A binder for this site on the zinc finger CGNR domain-containing protein from Nocardiaceae faced a mixed chemical problem. Leucine, valine and tyrosine side chains lay among charged and polar groups, spread over helices, strands and loops. Covering the nonpolar surface meant also displacing water from its polar neighbors, which costs energy unless they find new partners.

Target sequence: MDWNWLGDHFALDVVNTVQLQRGTYVELIASAADLQEWAGLQGARVPETIPADADVDRFRLTRDHMLTLLRAVASDMEVPGDSVDHIDDIARRHPVTRRLDLGGGGGVGHVVGTSDPVDAIRARAASAVIDLLNGPDRARLSLCDAPRCGQLFLQDRPNQQWCCSACGNRARAARHHAKEKRGS

Starting sequence of the 68-residue minibinder: MEKFLKVIEEMKKSPEDRVSVFYIYDLLKKNKDVDEEDIEDLMQYMDKKGLYFVTIEEFIKIVEKVVN

Computed backbone of the complex, before any changes:
């Protein structure tokens, strides 16, 4: 897997594991091994080890509700109530609390009330989505419309249309190609 | 519609009333009777409408509307 797009925001690292590409969806978490690979890049935010029999379908269900919610917000569309309910239900069942981490741990400590690794990830994901949408970064949330991307991203500047320059180049090239076909 | 019956039967096994369109996509891709063009048209329609969870009834209506 090429995971070089990770790191902007934990909620985005979760939802961008499925990506729209011209009427297809690319699923990046098809197995427990894929989830383990993804988790290894998240640091202390998620469990270090994902069991081989981990329930990736439960991860993907929460991811899909998160994606629905974030795409609705990014596109200024009506927010689906059942996706809000799913996120709120996770947060209620598996609360995430903060703790001081003044040692060599490097950051904000979190305590998740479940020992199940998938539910721990779902709990942190729900907390991250709630923080994103209740905070100032909500206004920065946008959808990359470049061919073969479909990622959600946080704008660094107003009017940013694509998540990176490579995506912008592909979008401009695709538009030029479409004009040549119609002009013939 | 007949080529979508196996997909619909698998959707009925879901414990939730609404089924993720990404799960439906997986079911469609596994079904040799369903054309790749129909899959692309269905997914584009649902994405354009912001529909990422659907009931079986909604999915059937979408198939009838999008697939000839």
């Amino acid at each position: 897997m090429d995971w070089n797009w990770l790191g902007d925001h934990f909620a985005l690292d979760v939802v961008n594991t499925v990506q729209l590409q011209r009427g297809t969806y690319v699923e990046l978490i098809a197995s427990a091994a894929d989830l383990q690979e993804w988790a290894g890049l998240q640091g202390a935010r998620v469990p270090e080890t994902i069991p081989a029999d981990a329930d990736v379908d439960r991860f993907r269900l929460t991811r899909d509700h998160m994606l629905t919610l974030l795409r609705a917000v990014a596109s200024d569309m009506e927010v689906p109530g059942d996706s809000v309910d799913h996120i709120d239900d996770i947060a209620r069942r598996h609360p995430v609390t903060r703790r001081l981490d003044l040692g060599g741990g490097g950051g904000v400590g979190h305590v998740v009330g479940t020992s199940d690794p998938v539910d721990a990830i779902r709990a942190r994901a729900a907390s991250a989505v709630i923080d994103l949408l209740n905070g100032p970064d909500r206004a920065r949330l946008s959808l990359c419309d470049a061919p073969r991307c479909g990622q959600l991203f946080l704008q660094d500047r107003p009017n940013q249309q694509w998540c990176c320059s490579a995506c912008g180049n592909r979008a401009r090239a695709a538009r030029h190609h479409a004009k040549e076909k119609r002009g013939s | 519609m007949e080529k979508f019956l196996k997909v619909i039967e698998e959707m009925k096994k879901s414990p939730e009333d609404r089924v993720s369109v990404f799960y439906i996509y997986d079911l469609l891709k596994k079904n040799k009777d369903v054309d790749e063009e129909d899959i692309e048209d269905l997914m584009q329609y649902m994405d354009k409408k912001g529909l990422y969870f659907v009931t079986i009834e909604e999915f059937i209506k979408i198939v009838e509307k999008v697939v000839n």

All structures and changes in binding described here were computed, not measured. Each mutant was made from, and compared with, the best design up to that point, called the parent.

At the start, binder F22 lay against target V18, Y25, D64 and L67, and binder F53 against target L61, D64 and H65. Binder S20 hydrogen-bonded to target D64, while binder R18 and D47 formed salt bridges with target D82 and R71, respectively.

## Mutant 1: E40Q

Binder E40, in helix 3, rested against T24 on a target strand. Where E40Q was made, the predicted affinity slipped. Glutamine only grazed target G23 and T24. The two side chains are nearly the same size, so the lost charge or the looser contact may have been responsible. The starting design remained the parent.

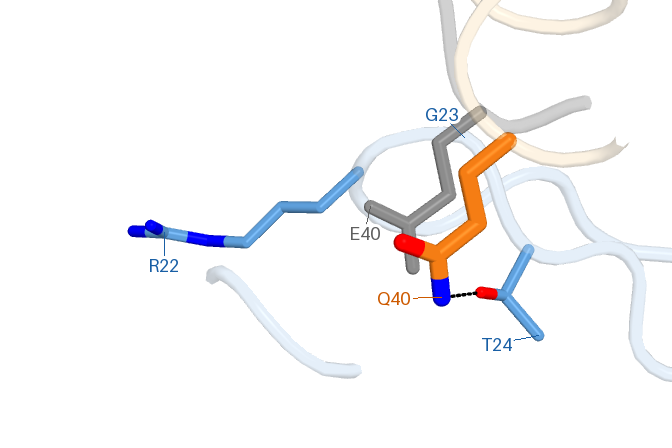
E40Q near target R22, G23 and T24, with the old side chain in gray, the new one in orange and target residues in blue. Each close-up shows one of several predicted models, with close polar atoms joined by dashes; the text follows the consensus of the predictions, so the two can differ.

## Mutant 2: E16Y

The binder's loop residue E16 leaned on L61 in a target helix. The E16Y variant was predicted to be neither stronger nor weaker than its parent. Tyrosine also lay against L61, while binder V21 lost contact with target Y25. An aromatic ring can suit a leucine neighbor, but here it apparently offered no net advantage, and it was not kept.

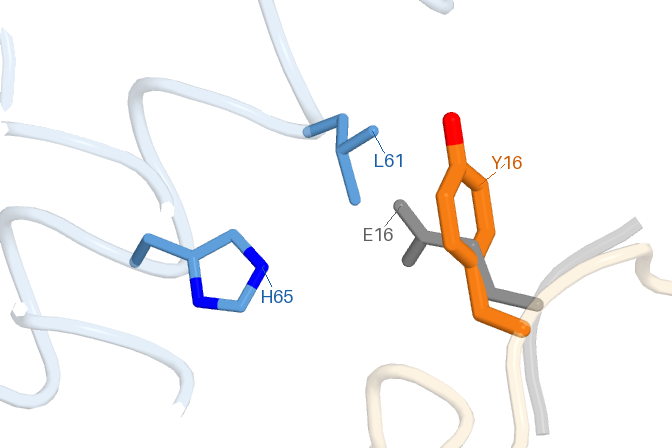
E16Y with target L61 and H65.

## Mutant 3: Y25N

The binder's own Y25, in helix 2, packed against the target's T24 and Y25. With Y25N, binding was predicted to be better. Asparagine stayed against target Y25 and hydrogen-bonded to its backbone. Binder K29 gained hydrogen bonds to that residue's backbone and to target T24, and binder I39 settled against T24. Binder V21 lost contact with target Y25, and binder M43 with target G23.

An exposed strand offers backbone groups that a short amide can satisfy. Removing the bulky ring probably also let neighboring side chains reach the strand. Y25N became the parent.

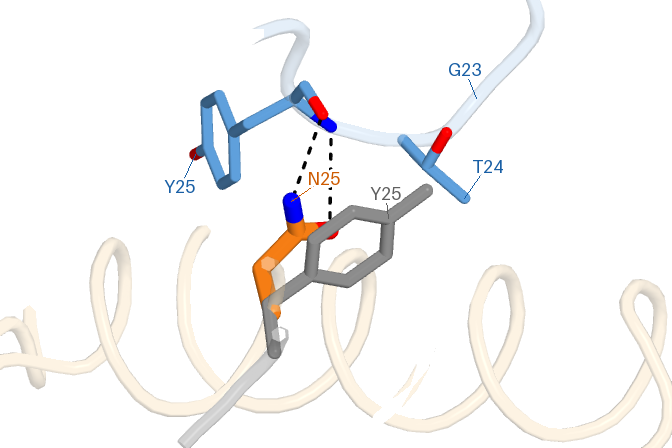
Binder mutation Y25N beside target G23, T24 and Y25.

## Mutant 4: N31S

Binder N31 sat in a loop and had no lasting contact with the target. Carrying N31S, the binder formed a modelled interaction that matched the parent's. Serine made no lasting contact either, so exchanging small polar residues away from the interface seemed to matter little. N31 was retained.

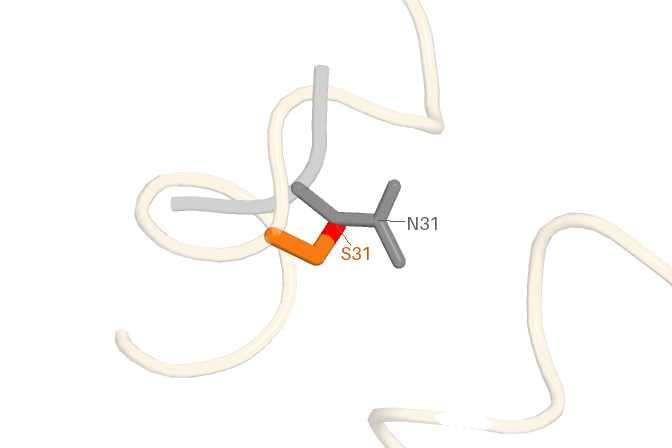
N31S, with no target residue near enough to be drawn.

## Mutant 5: Y52V

Y52, in a binder loop, lay against the target's helical residues T68 and R71 and hydrogen-bonded to R71. After Y52V, the interface was predicted to be less stable. Valine contacted target D64, L67 and T68, and binder F53 also reached T68, but the bond to R71 was gone.

Farther away, binder N25 lost its backbone hydrogen bond, and binder K29 and I39 lost their hold on target T24. The branched side chain may have shifted the binder, gaining local packing at the expense of the strand. The mutation was discarded.

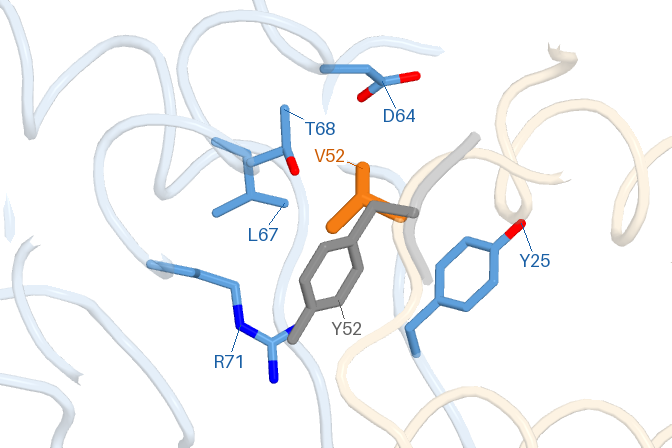
Y52V among target Y25, D64, L67, T68 and R71.

## Mutant 6: D47E

D47, in binder helix 3, formed a salt bridge with target R71. The affinity prediction for D47E showed no real departure from the parent. Glutamate preserved the bridge and added a hydrogen bond to target Y25, while binder E40 lost contact with target G23. The gain and loss may have offset each other, and aspartate stayed.

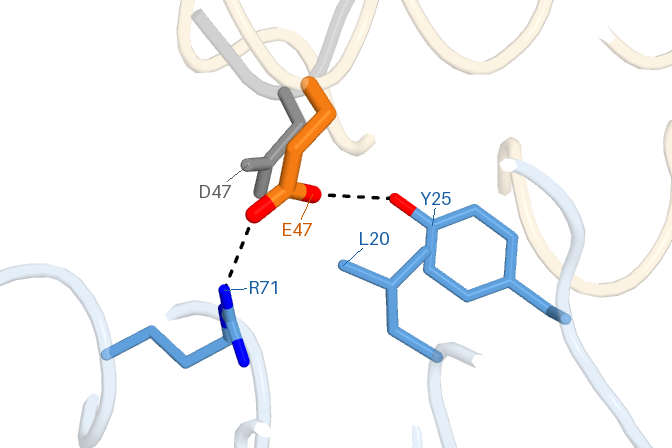
D47E with target L20, Y25 and R71.

## Mutant 7: M46F

Binder M46, also in helix 3, made no persistent contact with the target. Where M46F was introduced, the computed affinity climbed. Phenylalanine made no persistent contact either, but its neighbor, binder D47, now packed against target Y25.

The effect was therefore probably indirect. A larger, more rigid side chain may have altered packing within the binder and presented helix 3 more favorably. Y25N/M46F became the parent.

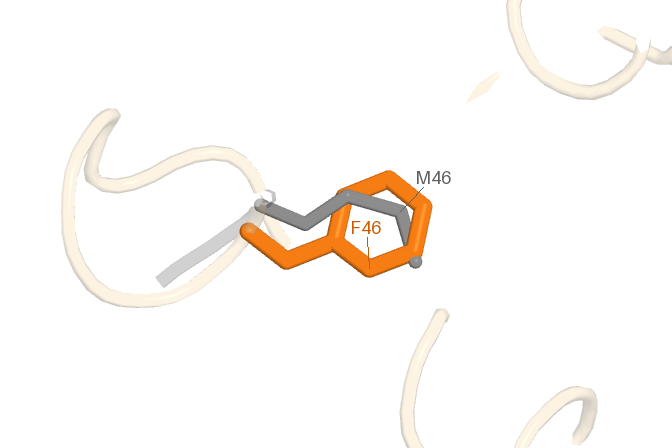
M46F, which has no target residue close enough to show.

## Mutant 8: D26S

D26, in binder helix 2, only brushed target E27 and R60. The D26S variant was predicted to be the weaker binder of the pair. Serine kept a faint contact with E27 and none with R60. Such marginal contacts did not readily explain the decline, and the parent was unchanged.

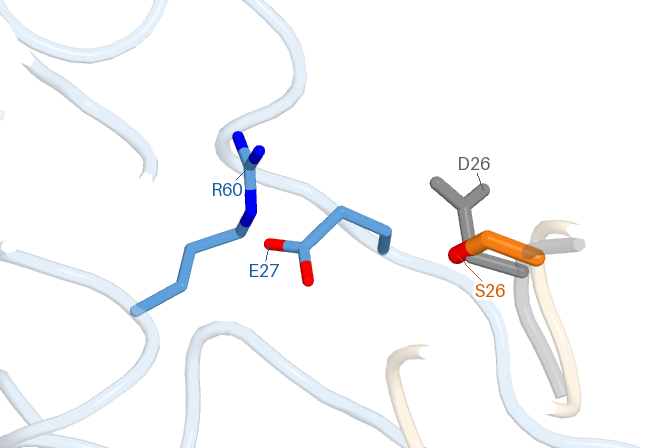
D26S near target E27 and R60.

## Mutant 9: Y52F

Binder Y52 still packed against target T68 and R71, with a hydrogen bond to the latter. With Y52F, which removed only the hydroxyl, binding was expected to be poorer. The ring kept its packing but lost the bond, and binder N25 no longer packed against target Y25. If a ring occupied this position, it seemed to need the hydroxyl to suit its polar surroundings. The mutation was not adopted.

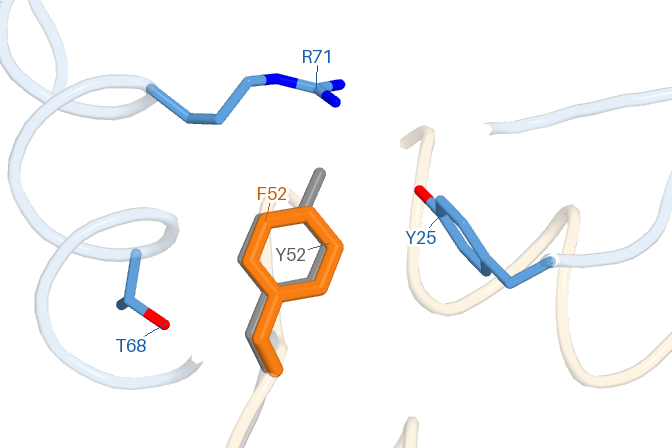
Y52F with target Y25, T68 and R71.

## Mutant 10: D26N

Binder D26 lay at the fringe of the interface, just within reach of target E27 and R60. Carrying D26N, the binder was predicted to interact about as strongly as the parent. Like serine, asparagine grazed only E27.

Both replacements removed the charge and the R60 contact, so neither loss alone accounted for the serine result. Asparagine's closer resemblance to aspartate in size and shape may have mattered more. D26 was kept.

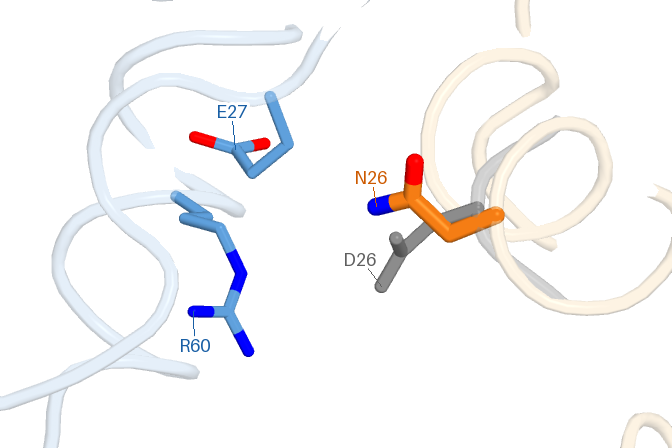
D26N alongside target E27 and R60.

## Mutant 11: Y23K

Y23, in binder helix 2, made glancing contact with target R60 and D64. After Y23K, the modelled interface was about as stable as before. Lysine formed a salt bridge with target D57 but also came close to the like charge of target R60. Binder D47 lost both its bridge to target R71 and its packing on target Y25. These costs plausibly cancelled the new ion pair, and the mutation was not carried forward.

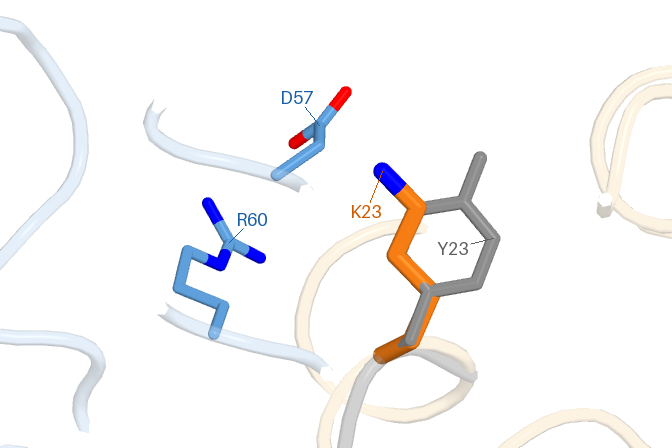
Y23K with target D57 and R60.

## Mutant 12: F53Y

The binder's loop residue F53 nestled against L61, D64 and H65 of a target helix. The affinity prediction for F53Y was a steep decline from the parent. Tyrosine packed against target D64, H65 and T68 and hydrogen-bonded to the H65 backbone, but it left L61. Binder E16 gained a hydrogen bond to H65, while binder D47 lost its hydrogen bond and packing with target Y25.

The added hydroxyl probably displaced the ring from a snug seat beside the leucine, and the new hydrogen bonds did not compensate. F53 stayed.

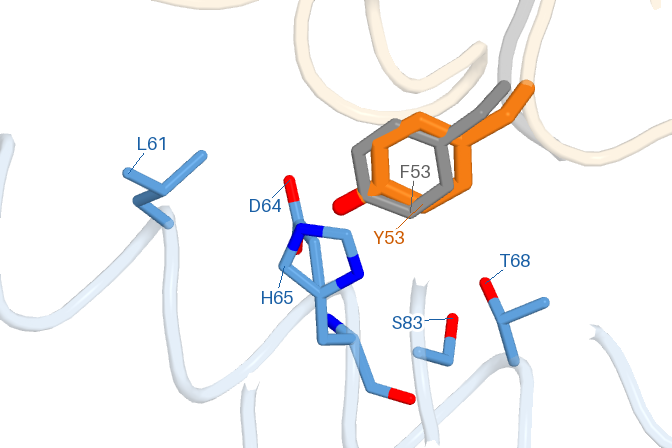
F53Y among target L61, D64, H65, T68 and S83.

## Mutant 13: M43E

M43, in binder helix 3, lay against target Y25. Where M43E was made, the predicted affinity fell sharply. Glutamate instead packed against target T24 and hydrogen-bonded to it. Binder I39 lost contact with T24, and binder E40 with both G23 and T24. Elsewhere, binder E16 gained packing on target L61 and hydrogen bonds to target H65 and H86.

Methionine is a flexible, nonpolar partner for an aromatic ring. A carboxylate was probably a poor substitute and appeared to unsettle helix 3 along the strand. The mutation was discarded.

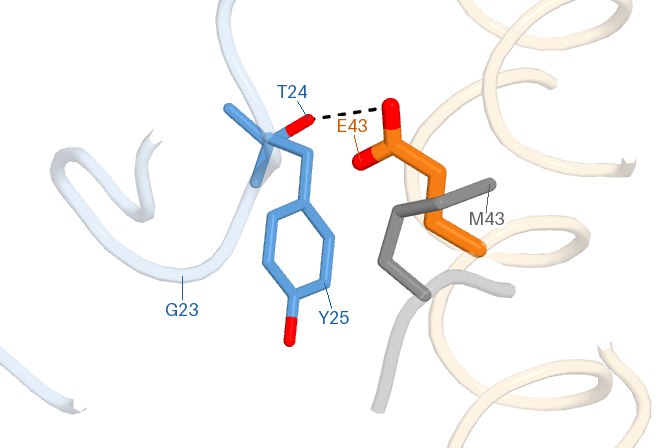
M43E beside target G23, T24 and Y25.

## Mutant 14: E16N

In the current parent, binder E16 only skimmed target L61 and H65. The E16N variant was computed to bind neither more nor less tightly. Asparagine retained just a light touch on L61. Together with E16Y, this suggested a position tolerant of changes in size and charge. The parent was retained.

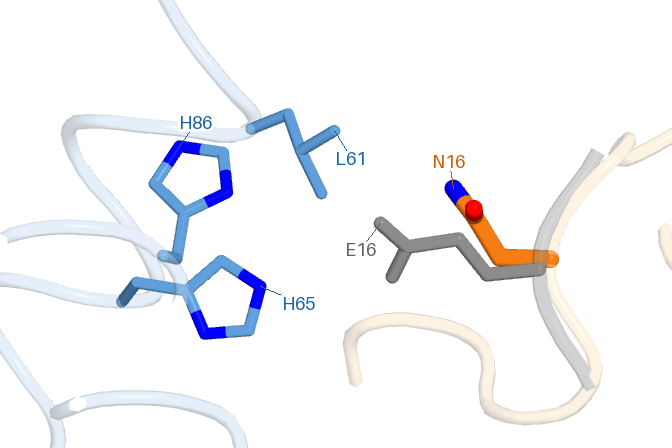
E16N near target L61, H65 and H86.

## Mutant 15: D47E

In the Y25N/M46F parent, binder D47 packed against and hydrogen-bonded to target Y25, besides pairing with target R71. When D47E was made in this background, binding was predicted to be poorer. Glutamate kept all of those interactions, and binder E16 gained packing on target L61 and a hydrogen bond to target H65, so the contacts did not explain the decline.

The same mutation had been neutral before M46F. Perhaps, once aspartate reached Y25, extra length brought only more flexibility to restrain. D47 remained.

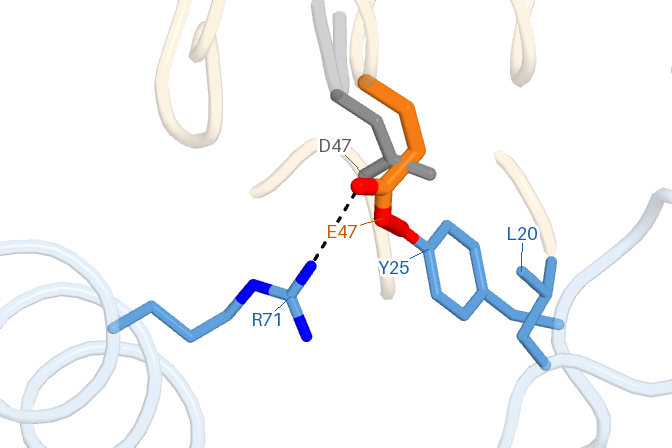
D47E in the Y25N/M46F background, with target L20, Y25 and R71.

## Mutant 16: Y52G

Binder Y52 continued to lie against target T68 and R71 and to hydrogen-bond to R71. Carrying Y52G, the binder formed a predicted interaction stronger than the parent's. Glycine merely brushed T68, so direct contacts could not account for the gain.

Glycine allows backbone conformations that are unfavorable for other residues, and it may have relaxed the loop leading into F53. This would fit the earlier results, since valine and phenylalanine gave up tyrosine's hydrogen bond without gaining that freedom. Y25N/M46F/Y52G became the parent.

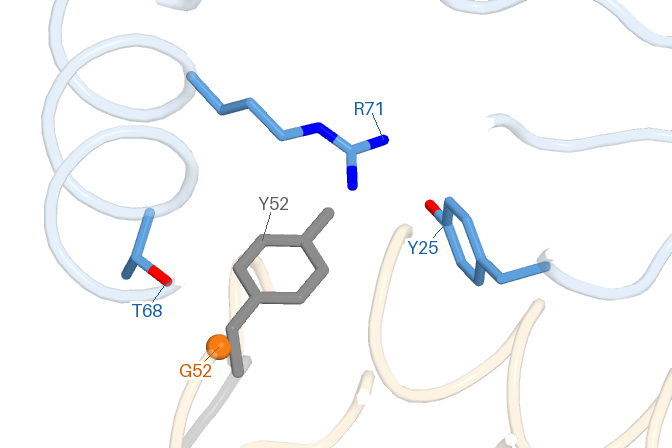
Y52G with target Y25, T68 and R71.

## Mutant 17: G50E

G50, in the same binder loop, lightly touched target M77. After G50E, the interface was expected to be less stable. Glutamate hydrogen-bonded to target S75, and binder E16 to target H65. However, binder E36 lost a hydrogen bond to target T24, and binder D47 stopped packing against target Y25. This loop may have depended on glycine's flexibility at position 50 too. The mutation was not kept.

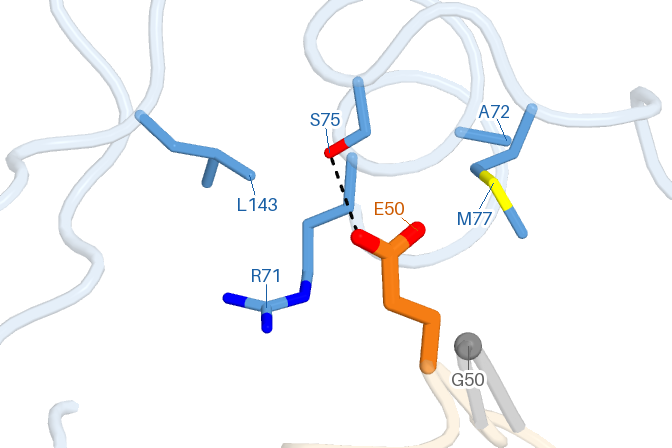
G50E among target R71, A72, S75, M77 and L143.

## The resulting design

The best design was Y25N/M46F/Y52G. It was predicted to bind far better than the starting design, and its interface was modelled with confidence.

Final sequence: MEKFLKVIEEMKKSPEDRVSVFYINDLLKKNKDVDEEDIEDLMQYFDKKGLGFVTIEEFIKIVEKVVN

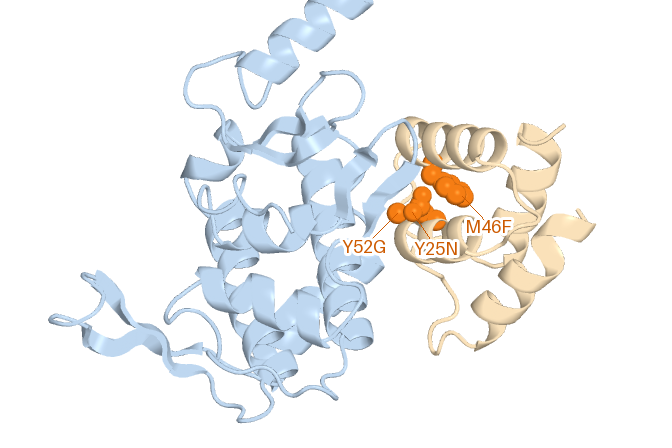
The final complex, with the target in pale blue, the binder in pale orange and the side chains that differ from the start as orange spheres.

## What the predictions favored

Along the target strand, the predictions favored a short amide at binder position 25, bonded to the backbone of target Y25, with binder K29, E36, I39 and E40 gathered around target T24. Glutamate was preferred to glutamine at position 40. Target Y25 was best served by nonpolar methionine at binder position 43 and by aspartate at 47, which also paired with target R71.

On the target's helical surface, the predictions favored phenylalanine at binder position 53, against target L61, D64 and H65. Binder F22 bridged the strand and helix, S20 bonded to target D64, and R18 paired with target D82, although these residues were never varied. In supporting roles, phenylalanine at binder position 46 and glycine at 50 and 52 were preferred, while positions 16 and 31 tolerated the changes tried.

The changes most clearly to avoid were a hydroxyl on the binder's ring at 53 and a negative charge at 43. Serine at 26, valine or phenylalanine at 52, and glutamate at 50 were also disfavored, as was glutamate at 47 once F46 was present. A new hydrogen bond or salt bridge did not by itself raise predicted affinity, particularly when existing contacts were lost in making it.